# Designing an antibody Fv against a bacterial DUF3850 domain-containing protein

Target sequence: MRTDFYEADEFTGSKGQHYATIDSDYRWEKGDEVWLDTAQGRFKLRVTWVVVNVATDGTVTRELLGLRV

Starting Fv, with heavy chain (HC) and light chain (LC) each numbered sequentially: VH: EVQLVESGGGLVQPGGSLRLSCAASGFIPGIKYMSWVRQAPGKGLEWVATINLNTGSTYYLDSVKGRFTISRDSSKNTLYLQMNSLRAEDTAVYYCAPSQNGRFVYWGQGTLVTVSS VL: DIQMTQSPSSLSASVGDRVTITCKASQNNNGFVAWYQQKPGKAPKTLIYLDDLLDTGVPSRFSGSGSGTDFTLTISSLQPEDFATYFCLQLFGGEWTFGQGTKVEIK

Here is the predicted structure of the unmutated complex.
């Protein structure tokens, strides 16, 4: 399933900068930590929200919001 | 070393105005939010206002909306709180505090505001 | 708005005791909790952030836990320097909300 990683805004919780898109069925939860290797550098993201999107055609995608730690 | 110095507190009558300043030095790059937090004598902590340093968006405790204005001068690393229509319940020590990664990372020493007849 | 209800409001304990302080959020917004220690006449100091991470220089006897609406600060073995007032803080949703505080006193 398509999985997108974003910065969470620490104050509002809103979706911020996009970090990565991967295809994975790994089940992340709030509090999990993920190392990301991006064009802007390597950092660790602590997952704050997991948002699952289900389209009318049954396609499932996922957004992971997090804070850099 | 990060240092924060609040100033501008004092004694003011109800309905009066004060402008608080917070001079910051030695900030860690990447701080996105600056806030004012207050503490009435003998009481707990209360968040007052926040500014997003990148967008300029501002957020306020409901009881101060329309009376208080948070702002900053990015060229001077200075945060302001303009307080109008002051009330007795605004009496407190006012701290400025930057945040990072979901907490206030530094606190100043505070400046006392007393609103009394 | 989220309310943070902190309990107890005060407690008495002896050196070496295990101390537990709780905060309950009025609703689950999937936010994070930080914990602060404050001594008289001083600014607060961060202990725990993002629910369970120790801030720099904080002793490992402090720990945070919780999920949903219920959050806990634990001091595994109370030390003399730990007598203070403790506050929880939840951030999320466009405001930061403190609990009303817990005073930890010598028994």
């Amino acid at each position: 399933m398509r999985t997108d990683f974003y910065e969470a805004d620490e104050f509002t919780g809103s979706k911020g900068q996009h970090y990565a898109t991967i295809d994975s069925d790994y089940r992340w939860e709030k509090g999990d930590e993920v190392w990301l290797d991006t064009a802007q550098g390597r950092f660790k993201l602590r997952v704050t929200w997991v948002v699952v999107n289900v389209a009318t055609d049954g396609t499932v995608t996922r957004e992971l919001l997090g804070l850099r730690v | 070393e990060v240092q924060l110095v609040e100033s501008g507190g004092g004694l003011v009558q109800p309905g009066g105005s004060l402008r608080l300043s917070c001079a910051a030095s030695g900030f860690i790059p990447g701080i996105k939010y600056m806030s004012w937090v207050r503490q009435a004598p003998g009481k707990g902590l209360e968040w007052v206002a926040t500014i997003n340093l990148n967008t300029g968006s501002t957020y306020y405790l409901d009881s101060v909306k329309g009376r208080f204005t948070i702002s900053r001068d990015s060229s001077k690393n200075t945060l302001y709180l303009q307080m109008n229509s002051l009330r007795a319940e605004d009496t407190a020590v006012y701290y400025c505090a930057p945040s990072q990664n979901g907490r206030f990372v530094y606190w100043g020493q505070g400046t006392l505001v007393t609103v009394s007849s | 708005d989220i309310q943070m209800t902190q309990s107890p409001s005060s407690l008495s304990a002896s050196v070496g005791d295990r101390v537990t302080i709780t905060c309950k959020a009025s609703q689950n917004n999937n936010g994070f909790v930080a914990w602060y220690q404050q001594k008289p006449g001083k600014a607060p100091k961060t202990l725990i952030y993002l629910d369970d991470l120790l801030d720099t220089g904080v002793p490992s006897r402090f720990s945070g836990s919780g999920s949903g609406t219920d959050f806990t600060l634990t001091i595994s073995s109370l030390q003399p320097e730990d007598f203070a007032t403790y506050f929880c803080l939840q951030l999320f949703g466009g405001e930061w909300t403190f609990g009303q505080g817990t005073k930890v006193e010598i028994k």

All structures here are computed, and every gain, loss or tie in binding is a prediction rather than a measurement.

1. What follows from leucine in place of HC Tyr59, arginine in place of HC Gly102 and aspartate in place of LC Leu50? Predicted binding is greatly reduced, and the starting sequence remains the working design. The original residues lie against the target's Phe11, hydrogen-bond through the backbone to its Glu10 and pack on its Arg46, respectively. The variant cannot be placed reliably on the target, so contacts cannot explain the loss.

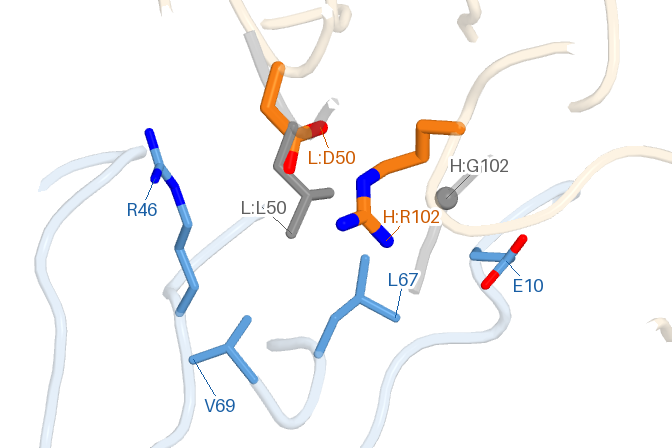
LC Leu50 to aspartate and HC Gly102 to arginine near Glu10, Arg46, Leu67 and Val69, with old side chains gray, new ones orange and target residues blue. Dashes in these pictures mark polar contacts in a single prediction; the description keeps to bonds found in a majority of the models.

2. How does the design fare with tryptophan in place of HC Tyr33, leucine in place of LC Asp52 and phenylalanine in place of LC Leu91? It is predicted to bind more weakly and is set aside. Trp33 keeps the tyrosine's contacts and adds the target's Thr12, while Phe91 still meets target Glu10. Uncharged Leu52 gives up a salt bridge to target Arg46, a plausible cost.

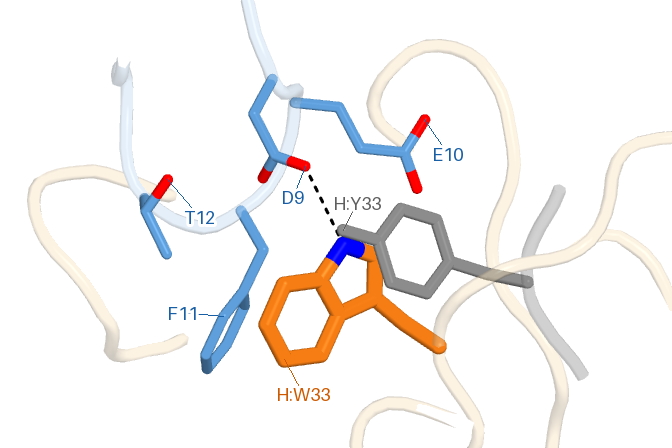
HC Tyr33 to tryptophan, with target Asp9, Glu10, Phe11 and Thr12.

3. What does proline in place of LC Leu91 do alone? Predicted binding is improved, and this becomes the working design. Packing at this CDR-L3 position shifts from the target's Glu10 to its Phe11. Proline's compact nonpolar ring may suit that aromatic neighbor, and may also steady the loop.

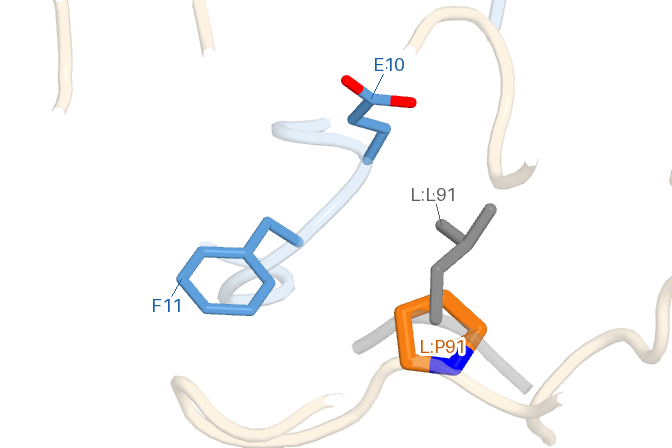
LC Leu91 to proline, with target Glu10 and Phe11.

4. What about isoleucine in place of HC Tyr33, arginine in place of HC Tyr59 and aspartate in place of LC Glu95? Computed binding goes down sharply, so none is kept. Ile33 retains packing on the target's Glu10 but loses Phe11 and the hydrogen bond to Asp9, whose salt bridge with HC Lys32 also disappears. Arg59 loses target Thr12, while position 95 stays peripheral. The loosened hold on Asp9 probably contributes.

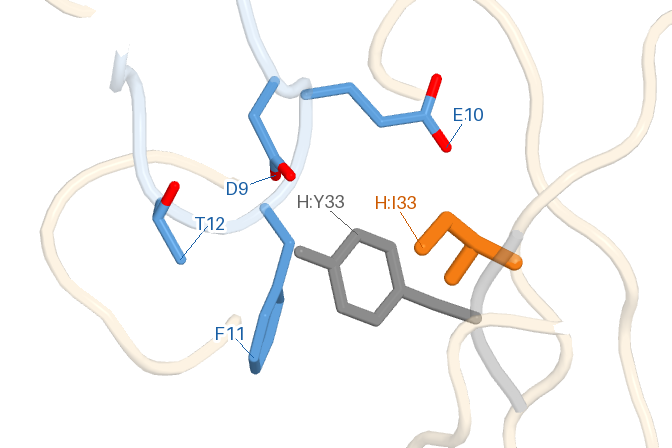
HC Tyr33 to isoleucine, with target Asp9 through Thr12.

5. Does threonine in place of LC Asn29 matter? Predicted binding is essentially unchanged, and asparagine stays. Its backbone hydrogen bond to the target's Trp49 gives way to a glancing contact, suggesting that this CDR-L1 bond contributes little.

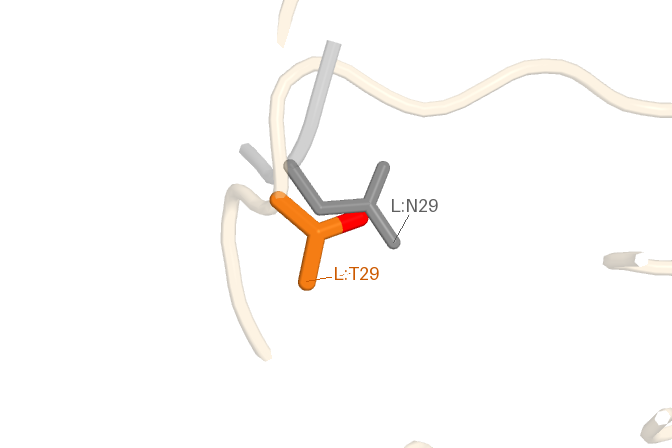
LC Asn29 to threonine, with no target residue near enough to draw.

6. And glutamate in place of LC Asp52? The change is predicted to be harmless but no advance, and is not adopted. The longer acid preserves the salt bridge to the target's Arg46, on which LC Leu50 now packs. Charge seems to matter more than length here.

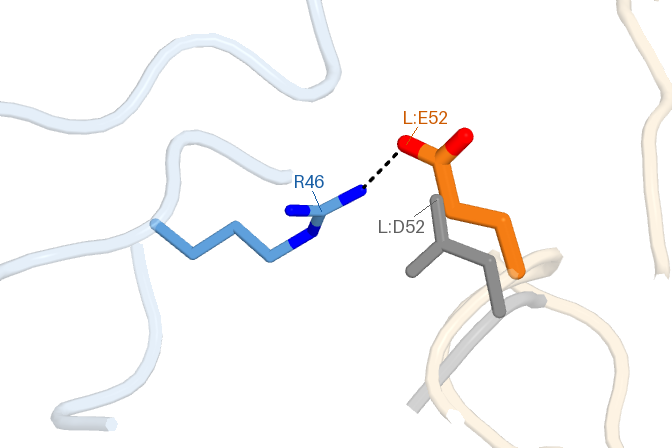
LC Asp52 to glutamate, with target Arg46.

7. What happens in CDR-H3 with histidine in place of HC Gln100, leucine in place of HC Asn101 and glutamine in place of HC Gly102? The variant is predicted to bind more tightly, and all three changes enter the working design. His100 loses a backbone hydrogen bond to the target's Glu10, while Leu101 keeps one. Gln102 hydrogen-bonds to Glu10's backbone and packs on Glu10 and Leu67. A side chain where glycine had none could explain the gain, though it is not tested alone.

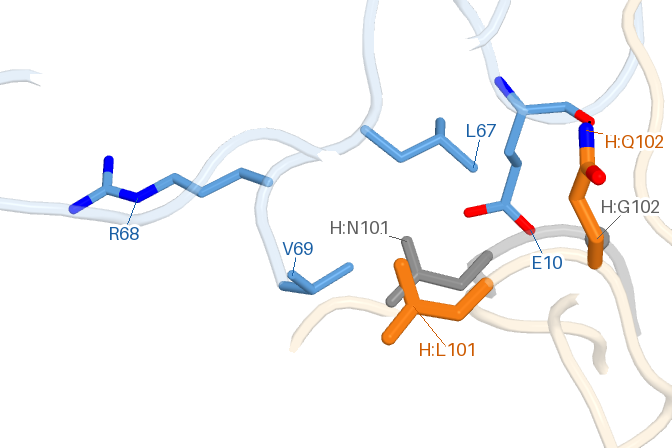
HC Asn101 to leucine and HC Gly102 to glutamine, with target Glu10, Leu67, Arg68 and Val69.

8. How do lysine in place of HC Leu101, methionine in place of LC Asn30 and tryptophan in place of LC Gly31 perform? Together they are predicted to be harmful and are dropped. Lys101 and Trp31 preserve their backbone bonds, and Trp31 adds packing on the target's Thr12 and Gly13. However, Met30 loses target Thr48, and LC Gly94 loses its backbone bond to target Phe11. The added bulk may displace neighboring loops.

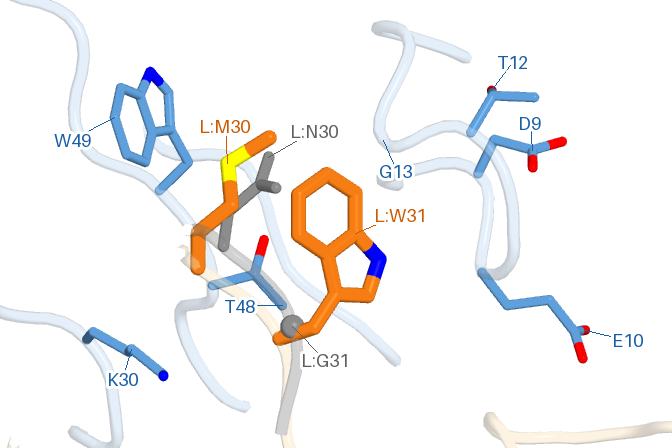
LC Gly31 to tryptophan and LC Asn30 to methionine, with target residues including Thr12, Gly13, Lys30, Thr48 and Trp49.

9. What is the effect of proline in place of HC His100? Computed binding goes down, so histidine stays. Either residue only grazes the target's Glu10, but HC Gln102 now loses its hydrogen bond and packing there. LC Gly94's bond to target Phe11 also goes, though LC Trp96 gains one. Proline's constrained backbone probably reshapes CDR-H3.

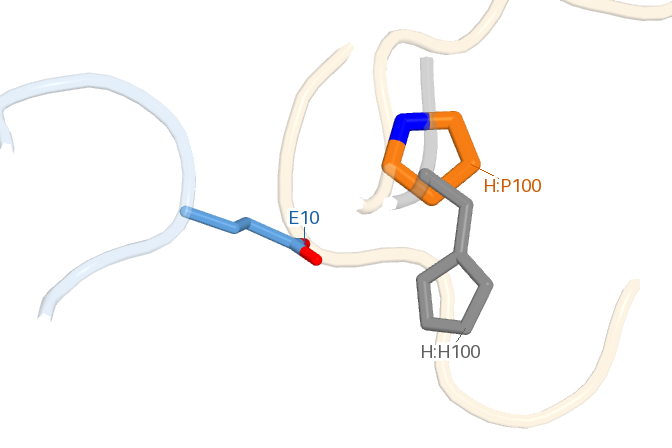
HC His100 to proline, with target Glu10.

10. What comes of isoleucine in place of both HC Tyr59 and LC Leu50? The pair ranks worse in predicted binding and is not kept. Ile59 holds the target's Phe11 but no longer reaches Thr12. Ile50 keeps its backbone bond to target Arg46 and adds packing, and other LC contacts appear. Losing the tyrosine's broad ring may outweigh these gains, but the contacts do not settle it.

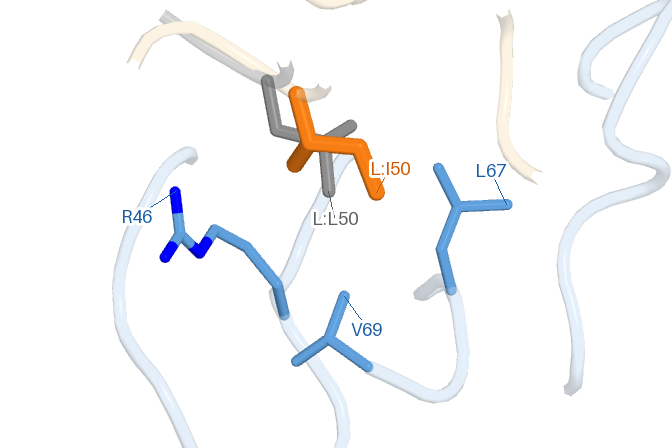
LC Leu50 to isoleucine, with target Arg46, Leu67 and Val69.

11. How does a variant do with arginine in place of HC Tyr33, alanine in place of LC Gly31 and serine in place of LC Phe92? Predicted binding is reduced, and the working design stands. Arg33 forms a salt bridge with the target's Asp9, but HC Lys32 loses its own, and the tyrosine's packing on Asp9 and Glu10 goes. Contacts at the LC positions hold steady. The new charge apparently just replaces an existing pairing.

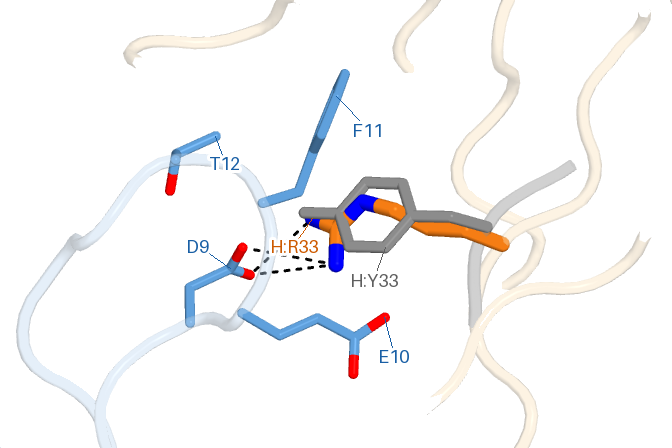
HC Tyr33 to arginine, with target Asp9 through Thr12.

12. What if threonine in place of LC Asn29 accompanies phenylalanine in place of LC Trp96? Computed binding goes up, and both join the working design. Position 29 keeps a backbone bond, by now to the target's Lys30, and Phe96 packs on target Phe11 as tryptophan did. LC Phe32 gains target Leu67, while LC Gly94 loses its bond to Phe11. Threonine alone was neutral in an earlier design, hinting that the smaller ring helps, though the pair may act together.

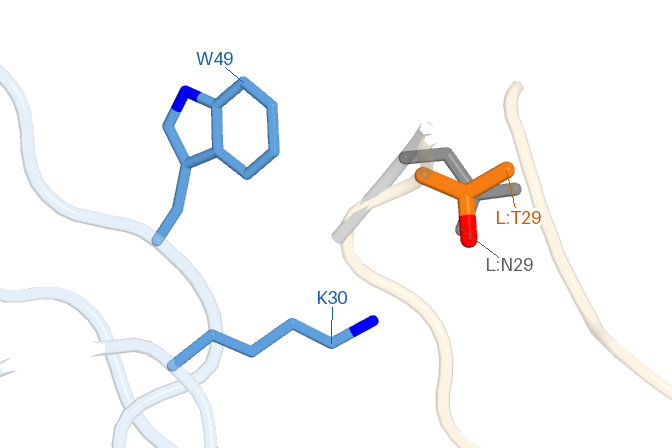
LC Asn29 to threonine, with target Lys30 and Trp49.

13. What results from serine in place of LC Asn30 and valine in place of LC Phe32? The variant is predicted to bind far more weakly and is discarded. Phe32 spans the target's Lys30, Gly31, Arg46, Thr48 and Leu67, whereas valine packs only on Lys30. Ser30 merely brushes target Thr48 and Trp49, and LC Thr29 loses its bond. The smaller side chains probably leave these strands poorly covered, despite new CDR-H3 contacts.

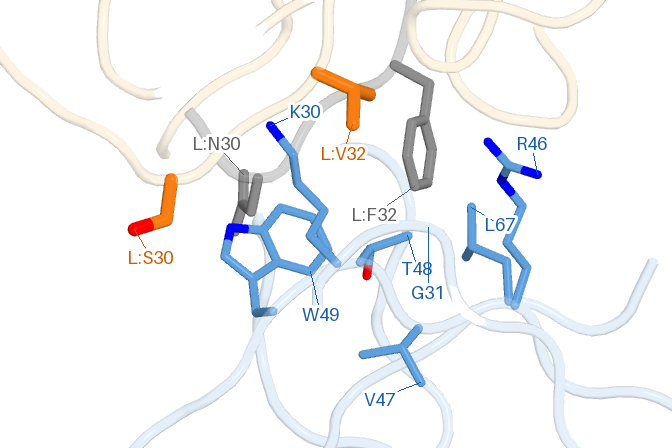
LC Phe32 to valine and LC Asn30 to serine, with target residues including Lys30, Arg46, Thr48, Trp49 and Leu67.

14. What about proline in place of HC Tyr33, isoleucine in place of LC Phe32 and tryptophan in place of LC Phe96? Predicted binding falls steeply, and none is retained. Pro33 loses the target's Asp9 and Phe11, HC Lys32's salt bridge breaks, and Ile32 misses target Gly31 and Leu67. Trp96 adds a hydrogen bond to Phe11's backbone, seemingly too little to offset removing aromatic rings from separate patches.

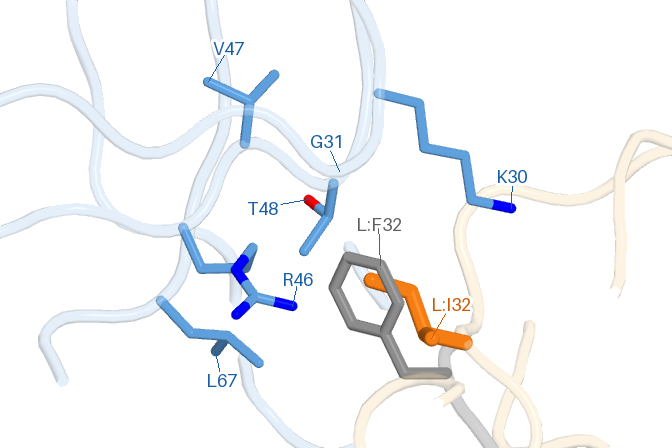
LC Phe32 to isoleucine, with target Lys30, Gly31, Arg46, Val47, Thr48 and Leu67.

15. Does glutamine in place of LC Glu95 make a difference? Predicted binding stays about level, so glutamate remains. Both residues sit at the fringe of the target's Phe11, and the charge appears dispensable.

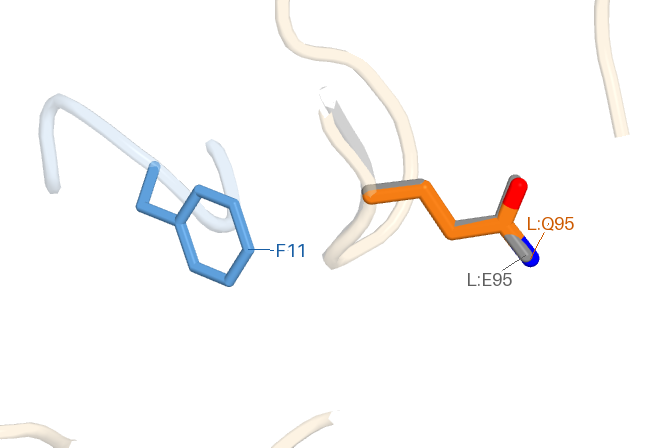
LC Glu95 to glutamine, with target Phe11.

16. How do alanine in place of HC Gln102 and histidine in place of LC Leu53 fare? They are predicted to be harmful and are left out. Alanine still touches the target's Glu10 but cannot make glutamine's hydrogen bond or reach Leu67. His53 gains packing on target Arg46, while LC Asn30 loses target Thr48. The result fits a useful role for Gln102 without isolating it.

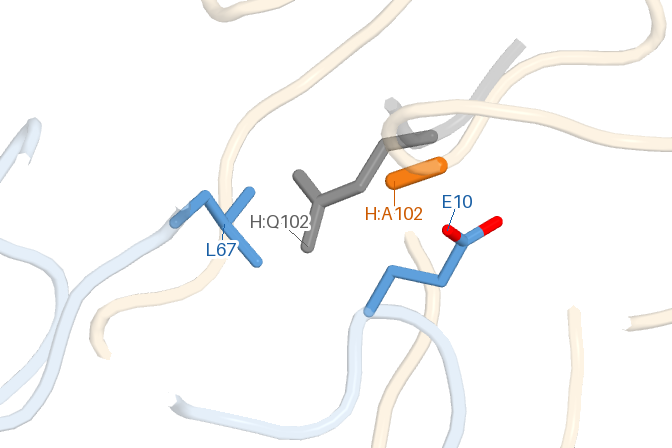
HC Gln102 to alanine, with target Glu10 and Leu67.

17. What happens with glutamine in place of LC Glu95 and tyrosine in place of LC Phe96? Computed binding hardly moves, and the working design is kept. Gln95 remains marginal, and Tyr96 packs on the target's Phe11 as before. Since glutamine alone was neutral, the added hydroxyl seems tolerated.

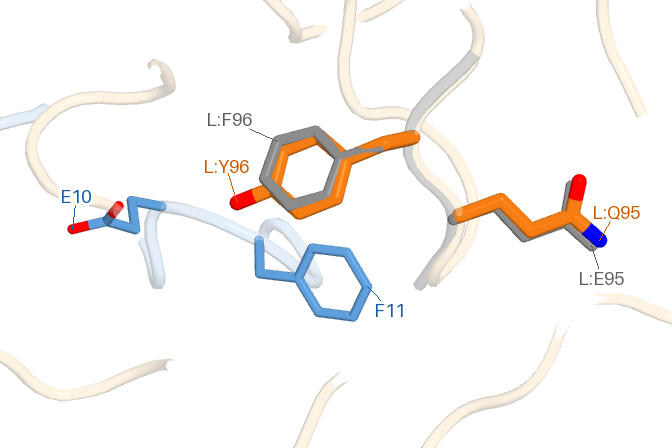
LC Phe96 to tyrosine and LC Glu95 to glutamine, with target Glu10 and Phe11.

18. What follows from threonine in place of HC Ser99, leucine in place of HC Gln102 and glycine in place of LC Pro91? Predicted binding is much reduced, and the variant is set aside. Thr99 stays peripheral. Leu102 packs on the target's Glu10 and Phe11 but loses the hydrogen bond and Leu67. Gly91 makes no lasting contact, and several CDR-L1 contacts vanish. A missing polar group and a looser CDR-L3 may both contribute.

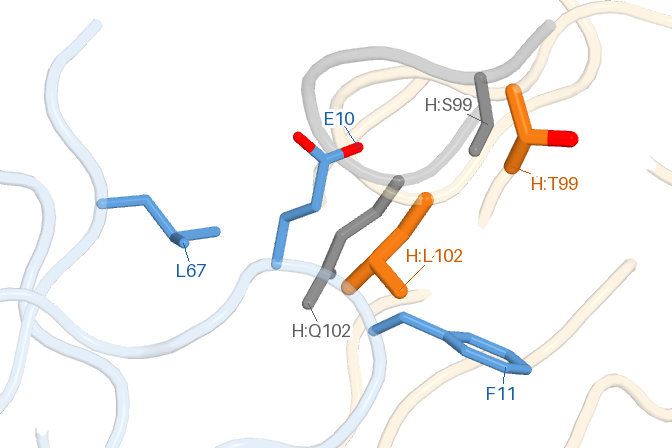
HC Gln102 to leucine and HC Ser99 to threonine, with target Glu10, Phe11 and Leu67.

The best design is variant 12, predicted to bind far more tightly than the start, with a confidently modelled interface. It carries HC His100, Leu101 and Gln102 and LC Thr29, Pro91 and Phe96.

Final sequence: VH: EVQLVESGGGLVQPGGSLRLSCAASGFIPGIKYMSWVRQAPGKGLEWVATINLNTGSTYYLDSVKGRFTISRDSSKNTLYLQMNSLRAEDTAVYYCAPSHLQRFVYWGQGTLVTVSS VL: DIQMTQSPSSLSASVGDRVTITCKASQNTNGFVAWYQQKPGKAPKTLIYLDDLLDTGVPSRFSGSGSGTDFTLTISSLQPEDFATYFCLQPFGGEFTFGQGTKVEIK

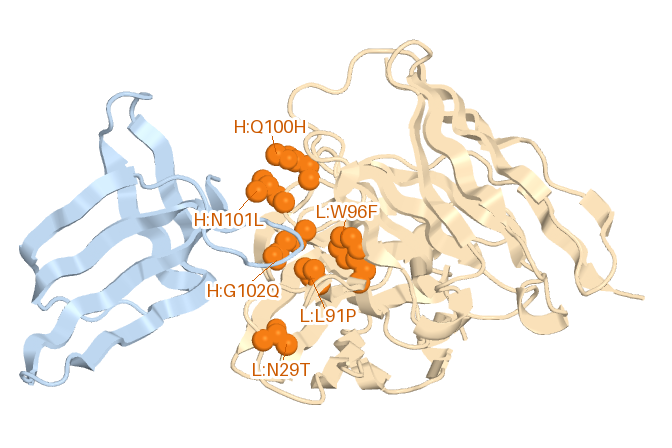
The final complex, with the target pale blue, the binder pale orange and side chains that differ from the start as orange spheres.

On the target's Asp9–Thr12 loop, the predictions favor an aromatic surround for Phe11: HC Tyr33, Trp47 and Tyr59, plus phenylalanine or tyrosine at LC 96, with proline nearby at LC 91. Asp9 is best served by HC Lys32's charge and Tyr33's hydrogen bond. Glu10 suits backbone bonding from HC 101 and a long polar side chain, glutamine, at HC 102.

Across the target's strands, the predictions favor the broad ring of LC Phe32, LC Asn30 against Thr48 and Trp49, and an acid at LC 52 for Arg46. LC 95 can lose its charge. Proline at HC 100 is disfavored, as are combinations that shrink LC Phe32, replace HC Tyr33, Tyr59 or Gln102, or crowd LC 30 and 31, although those combinations leave each change's share uncertain.